The target was the DNA-binding response regulator MtrA from Pseudomonadota.

Target sequence: MREPPAMPRSHRQRVKTILVVDDELASAEVLSLILEEEGYRTFCAANGQQGLARVRDVRPHLVVLDYMMPVMNGAEMGAALRASADTRDIRILMNSSLPEDAVRTHFSKYDAFLRKPYNVDVALTLIAKLLNGDQQLR

Starting nanobody, numbered sequentially along the chain: QVKLEESGGGLVQAGGSLRLSCAASGSTFSILYMGWFRQAPGKEREFVADILWSGGRTYYADSVKGRFTIYRDNYKNTVYLQMNSLKPEDTAVYYCNAILSKWSPAYWGQGTQVTVSS

Here is the predicted structure of the unmutated complex.
């Protein structure tokens, strides 16, 4: 027996789609599963080139973007997202093992920065804030 | 490798209802999501609804929440979109998609036209 969602909240809760772009496949998978448990639609890509293709397919509201990746790095993908009218408003959370000032010298048009390693609760709070705070904080 | 066939589109008066269907064939045992996007003339393709195949969790765009219901047939690889209280703004080509894993590209159907007259 299925149970449909019984009662939508009086608040309008918007569907949020998050793309995790990271060549560390296990880390991307873990983060994507945590985000799914929070109610997000999540997808993954292993480099910036795959990331750009995935943006077309799933139209994310937020990209969690690693900096150091083969083929196309996070600065290159971030720049490409900002260059097109179709994608320039997608939120970007840079998620890097490098200090923010080192990343900023190559790409600065992101919405927030999360240094690796990170606390999951901090990441979830930041992601919820980037997506307009309509999500309950966990 | 996966083929998607939509049906159920058509012309309907505002306030009316339609049910879209999408049947998946081919290598379907690895489906992660099935769902619907739509595209009105001159606009980008936008998310409407999908269902996580394992567990059946559903997701809806704000613009359709409360009016549209996505569900699946346990005996078929088929997803349905029940569209109620239709508005002229719902006029679009509706595309079924299937995503086989979080890491793979989407498969798309050819689309079915929904036209809502005032």
């Amino acid at each position: 027996m299925r149970e449909p969602p019984a009662m939508p909240r009086s608040h309008r809760q918007r569907v949020k789609t998050i793309l995790v772009v990271d060549d560390e496949l296990a880390s991307a998978e873990v983060l994507s599963l945590i985000l799914e448990e929070e109610g997000y639609r999540t997808f993954c890509a292993a480099n910036g080139q795959q990331g750009l293709a995935r943006v077309r397919d799933v139209r994310p509201h937020l990209v969690v973007l690693d900096y150091m990746m083969p083929v196309m790095n996070g600065a290159e993908m971030g720049a490409a997202l900002r260059a097109s009218a179709d994608t320039r408003d997608i939120r970007i959370l840079m998620n890097s093992s490098l200090p923010e000032d080192a990343v900023r010298t190559h790409f600065s048009k992101y919405d927030a920065f999360l240094r690796k390693p990170y606390n999951v609760d901090v990441a979830l709070t930041l992601i919820a804030k980037l997506l307009n705070g309509d999500q309950q904080l966990r | 490798q996966v083929k998607l066939e939509e049906s159920g589109g058509g012309l309907v008066q505002a306030g009316g209802s339609l049910r879209l269907s999408c049947a998946a064939s081919g290598s379907t045992f690895s489906i992660l999501y099935m769902g619907w996007f739509r595209q009105a003339p001159g606009k980008e393709r936008e998310f409407v609804a999908d269902i996580l195949w394992s567990g059946g969790r559903t997701y809806y765009a704000d613009s359709v929440k409360g009016r549209f219901t996505i569900y699946r047939d346990n005996y078929k690889n088929t997803v349905y979109l029940q569209m109620n209280s239709l508005k002229p703004e719902d006029t679009a080509v509706y595309y079924c998609n299937a995503i086989l894993s979080k890491w793979s590209p989407a498969y798309w159907g050819q689309g079915t036209q929904v036209t809502v007259s005032s």

All structures and outcomes here came from a structure prediction model, so real binding may differ.

## Step 1: Position 102

K102F, in CDR3, was predicted to destabilize the complex severely. The binder's Lys102 had formed salt bridges with the target's Glu29 and Glu36, hydrogen-bonded to Ser32 and paired backbone to backbone with Cys44. The variant had no reliable pose, probably because a neutral ring could not complement that acidic patch.

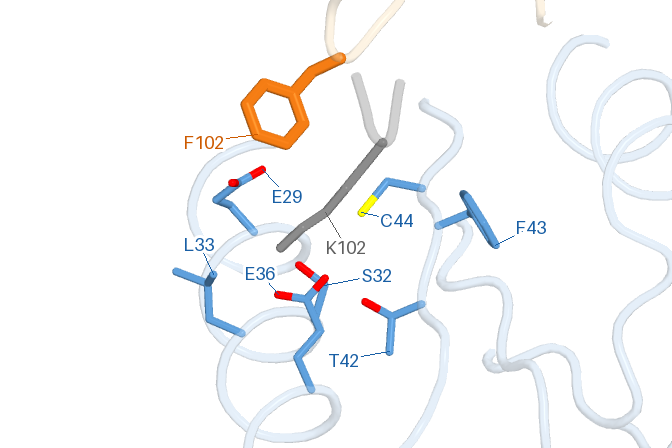
K102F overlaid on the earlier pose near Glu29, Glu36 and Cys44, with the old side chain gray, the new one orange and target residues blue. Throughout, dashed lines are the polar contacts of just the one model drawn; the text counts only contacts that most of the models share.

## Step 2: Positions 102 and 105

With K102Y and P105Y together, predicted binding was weaker. Lys102's charge was gone again, while Pro105, which had only grazed the target's Arg54 and Asp57, gave way to a bulky ring. No dependable pose emerged, and the two effects could not be separated.

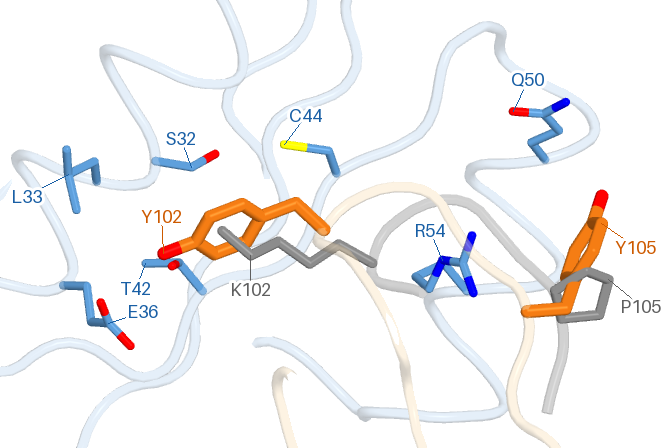
K102Y and P105Y with the target's Glu36, Cys44 and Arg54.

## Step 3: Positions 99 and 100

The CDR3 pair I99Q and L100E was predicted to be damaging. Ile99 had rested against the target's Phe43, whereas Leu100 had no consistent contact. A polar side chain may have suited that ring poorly, but with two changes and an uncertain pose, the cause stayed open.

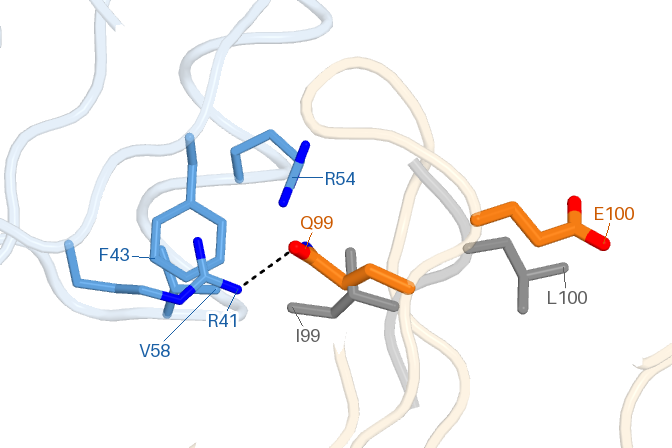
I99Q and L100E near the target's Phe43, Arg54 and Val58.

## Step 4: Position 102

K102G made predicted binding much weaker, and the model could not place the binder confidently. Glycine could in principle still pair with the backbone of the target's Cys44, so the lysine's charged side chain seemed to be what was missed.

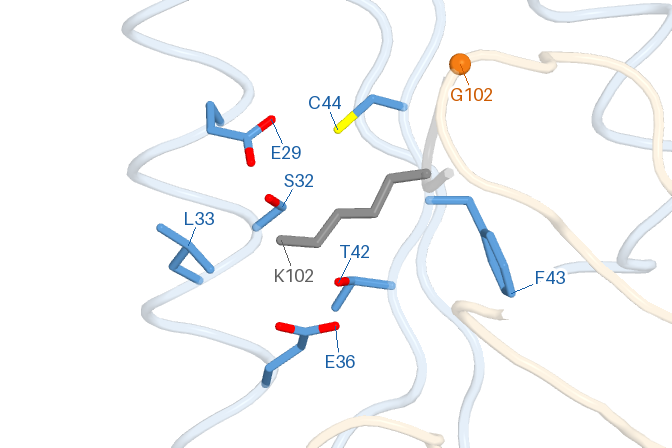
K102G overlaid on the earlier pose beside the target's Glu29, Ser32 and Glu36.

## Step 5: Position 32

L32W, in CDR1, was predicted to stabilize the complex. Leu32 had made no steady contact, but the larger indole reached the target's Glu36 and Phe43, plausibly burying more surface. The binder's Lys102 also gained packing against Glu29. This variant became the incumbent.

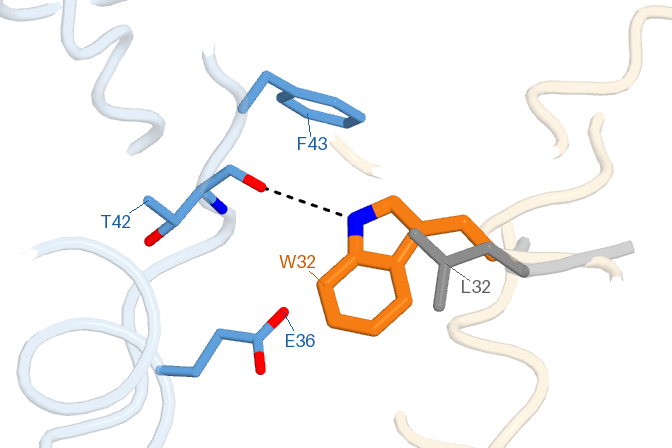
L32W with the target's Glu36, Thr42 and Phe43.

## Step 6: Position 33

Y33E, also in CDR1, was predicted to be highly damaging. Tyr33 had lain against the target's Phe43, and the variant lacked a trustworthy pose. A carboxylate was probably unwelcome beside that nonpolar ring and the nearby acidic Glu36.

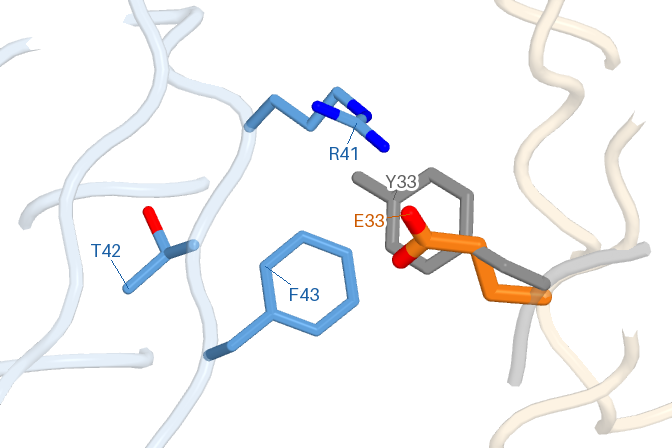
Y33E overlaid on the earlier pose near the target's Arg41, Thr42 and Phe43.

## Step 7: Position 102

Predicted binding fell sharply with K102L. In the incumbent, Lys102 had a salt bridge to the target's Glu29 and a hydrogen bond to Ser32. Leucine could offer neither, and no clear pose remained, suggesting that aliphatic packing could not replace the charge.

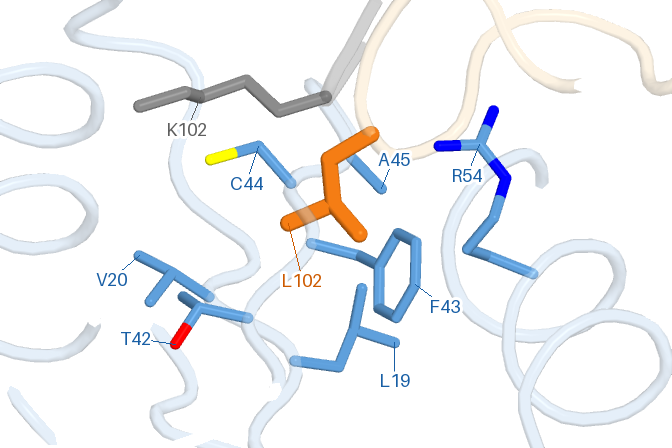
K102L overlaid on the earlier pose near the target's Phe43, Cys44 and Arg54.

## Step 8: Positions 104 and 105

Together, S104I and P105S were predicted to destabilize the complex greatly. Ser104 had bonded to the target's Arg54 through its own backbone, and Pro105 had made only glancing contacts, so side-chain interactions explained little. The pose became uncertain, perhaps because a branched residue or the loss of proline reshaped CDR3.

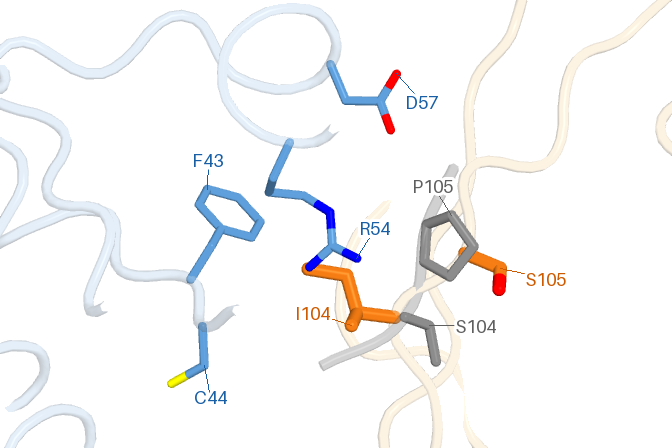
S104I and P105S overlaid on the earlier pose near the target's Arg54 and Asp57.

## Step 9: Positions 32 and 99

Combining W32I with I99P gave far weaker predicted binding and no convincing pose. Both original residues had touched the target's Phe43. Isoleucine lacked the indole's reach and proline may have distorted the CDR3 backbone, so either could have been responsible.

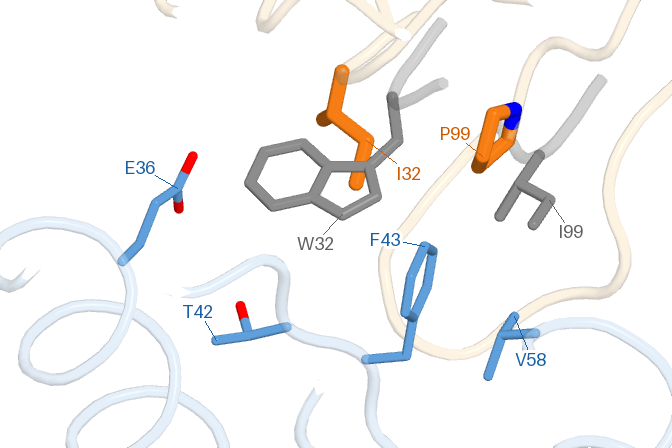
W32I and I99P around the target's Glu36, Phe43 and Val58.

## Step 10: Positions 32 and 104

W32L with S104Q was predicted to be very damaging. The reversion removed the indole that had covered the target's Glu36 and Phe43, and the binder's placement became unreliable. Since the starting design had docked with Leu32, glutamine probably contributed too, perhaps by disturbing the backbone bond from position 104 to the target's Arg54.

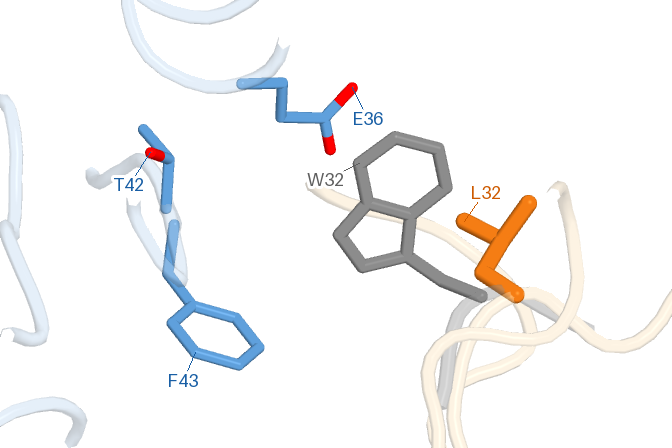
W32L overlaid on the earlier pose beside the target's Glu36 and Phe43.

## Step 11: Position 103

The CDR3 change W103L was predicted to destabilize the complex markedly. Trp103 had covered the target's Leu25, Ala28, Cys44, Ala45 and Ala46 and hydrogen-bonded to Glu29. The variant found no confident pose; leucine was probably too small, or the wrong shape, for this nonpolar patch.

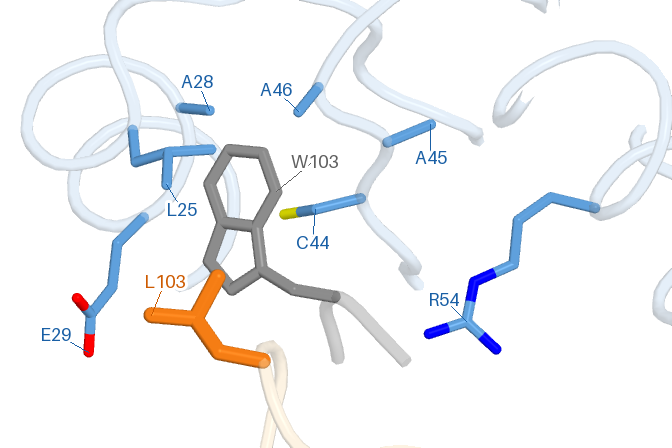
W103L among the target's Leu25, Ala28, Cys44 and Ala45.

## Step 12: Positions 50 and 59

In CDR2, D50E plus Y59R left predicted binding much weaker. Asp50 had formed a salt bridge with the target's Arg41, while Tyr59 had leaned on Arg41 and Val15. A longer acid might have misaligned the bridge, or the new arginine might have repelled Arg41; no pose was reliable enough to tell.

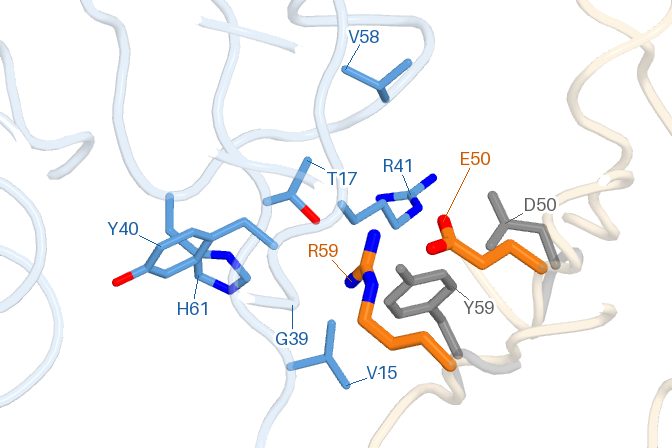
D50E and Y59R overlaid on the earlier pose near the target's Val15, Tyr40 and Arg41.

## Step 13: Positions 55 and 57

The CDR2 changes G55D and R57Y were predicted to destabilize the complex. Position 55 had no steady contact before or after. The binder's Arg57 had hydrogen-bonded to the backbone of the target's Glu36, whereas tyrosine lay against Val15. The pose shifted and framework Phe47 lost contact with the target's Arg41, so the new packing apparently did not cover the losses.

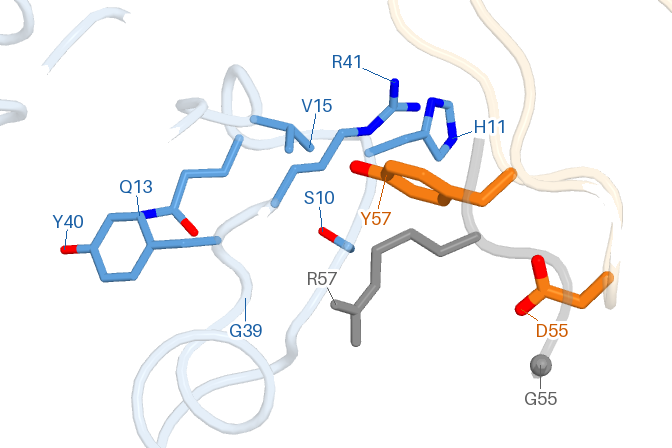
G55D and R57Y near the target's Val15, Gly39 and Arg41.

## Step 14: Position 103

W103F was predicted to be advantageous and was carried forward. Phenylalanine kept the packing against the target's Leu25, Ala28, Cys44 and Ala45 and the backbone bond to Arg54, giving up Ala46 and the hydrogen bond to Glu29. Set beside the leucine result, this suggested that a flat aromatic ring mattered more than the indole's hydrogen bond. The contacts did not explain the gain itself.

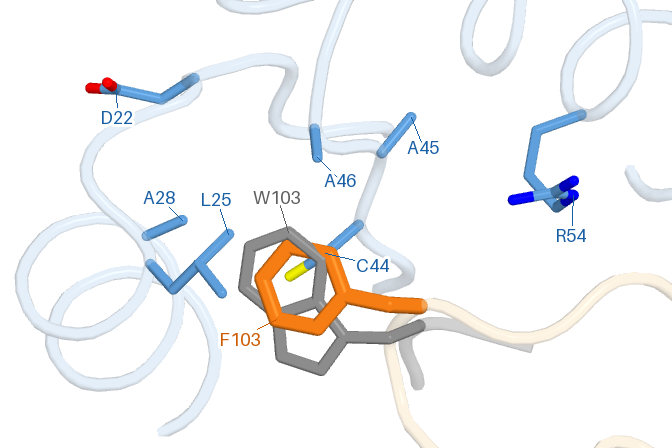
W103F among the target's Leu25, Ala28, Cys44 and Ala45.

## Step 15: Positions 33 and 99

Predicted binding was stronger with Y33V and I99F, and both joined the incumbent. Tyr33 had hydrogen-bonded to the target's Glu36 and packed against Arg41 and Phe43; valine merely brushed Phe43. Phe99 kept isoleucine's contact with Phe43 and extended to the target's Asp57 and Val58.

In the framework, Phe37 gained packing against the target's Val58, and Glu44 and Asp62 gained salt bridges to its Arg59 and Arg14. The binder's Trp32 lost a hydrogen bond to the Thr42 backbone, and Lys102 its packing against Glu29. Aromatic bulk may have been better placed at 99 than at 33, but neither change was tested alone.

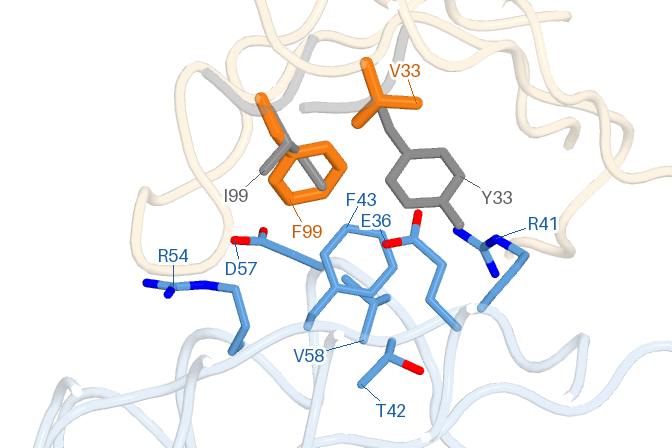
Y33V and I99F near the target's Phe43, Asp57 and Val58.

## Step 16: Position 50

D50G was predicted to be severely damaging. It deleted the side chain that had packed and paired with the target's Arg41, and no credible pose remained. The salt bridge therefore looked like an anchor, although glycine might also have loosened the binder's strand.

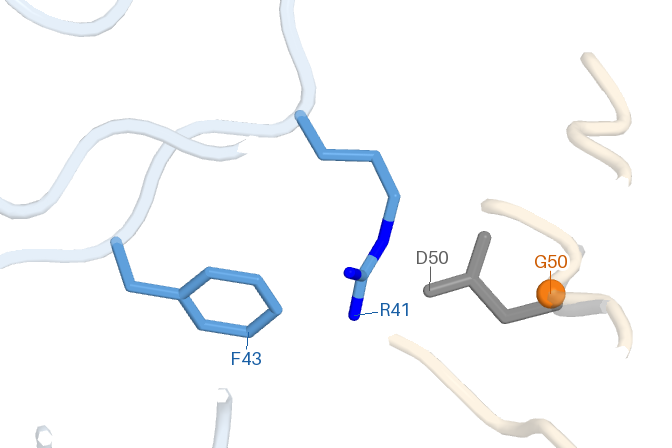
D50G overlaid on the earlier pose beside the target's Arg41 and Phe43.

## Step 17: Position 102

K102R was predicted to stabilize the complex and was kept. Like lysine, arginine packed against the target's Leu33 and Cys44, formed a salt bridge with Glu36 and paired with the Cys44 backbone; only the packing against Ser32 lapsed. No new contact accounted for the improvement, though the broader guanidinium group may have engaged Glu36 more favorably.

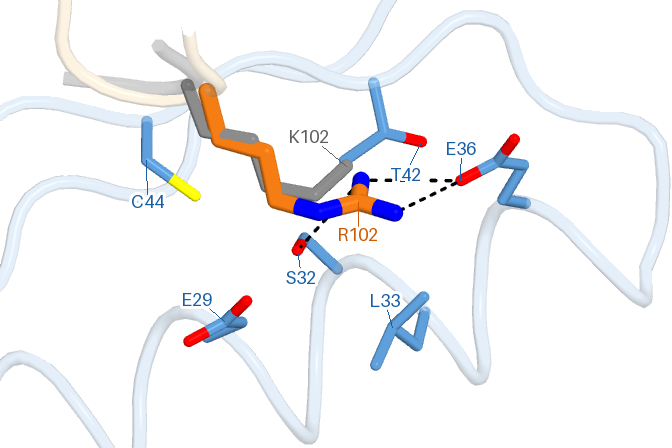
K102R with the target's Leu33, Glu36 and Cys44.

## Step 18: Position 59

Y59T weakened predicted binding. Threonine still touched the target's Val15 and Arg41 but lost tyrosine's packing against Tyr40 and its hydrogen bond to that residue's backbone, presumably because it was too short. The incumbent kept Tyr59.

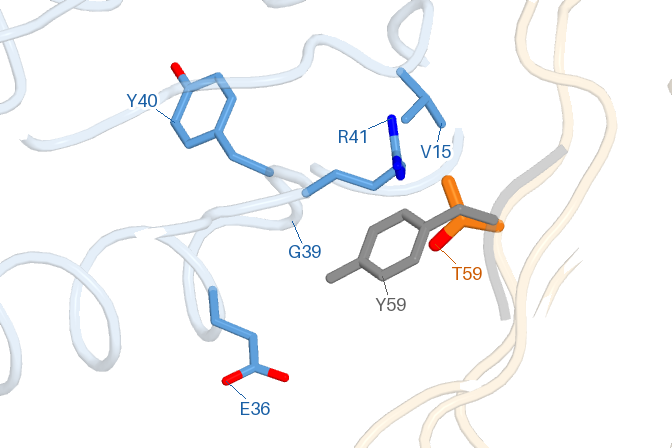
Y59T near the target's Val15, Tyr40 and Arg41.

## What the predictions favored

The best design carried L32W, Y33V, I99F, K102R and W103F. Its interface was modelled confidently, and its predicted binding was far stronger than the starting nanobody's.

Final sequence: QVKLEESGGGLVQAGGSLRLSCAASGSTFSIWVMGWFRQAPGKEREFVADILWSGGRTYYADSVKGRFTIYRDNYKNTVYLQMNSLKPEDTAVYYCNAFLSRFSPAYWGQGTQVTVSS

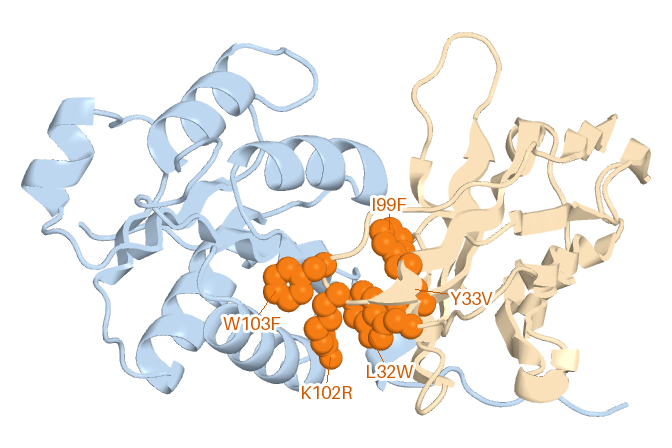
The final complex, with the target pale blue, the binder pale orange and side chains that differ from the start as orange spheres.

The predictions favored a long, positive side chain at binder position 102, facing the target's Glu36, with arginine ahead of lysine. They favored an aromatic ring at 103 over the target's Leu25 and Ala28, preferably phenylalanine. Around the target's Phe43, they preferred tryptophan at 32 and the pairing of valine at 33 with phenylalanine at 99. The target's Arg41 was best served by aspartate at 50 and tyrosine at 59.

The changes to avoid were neutral residues at 102, leucine at 103, glutamate at 33, glycine at 50 and threonine at 59. The binder's Arg57, Ser104 and Pro105 also seemed worth keeping, although they were only ever changed alongside another residue.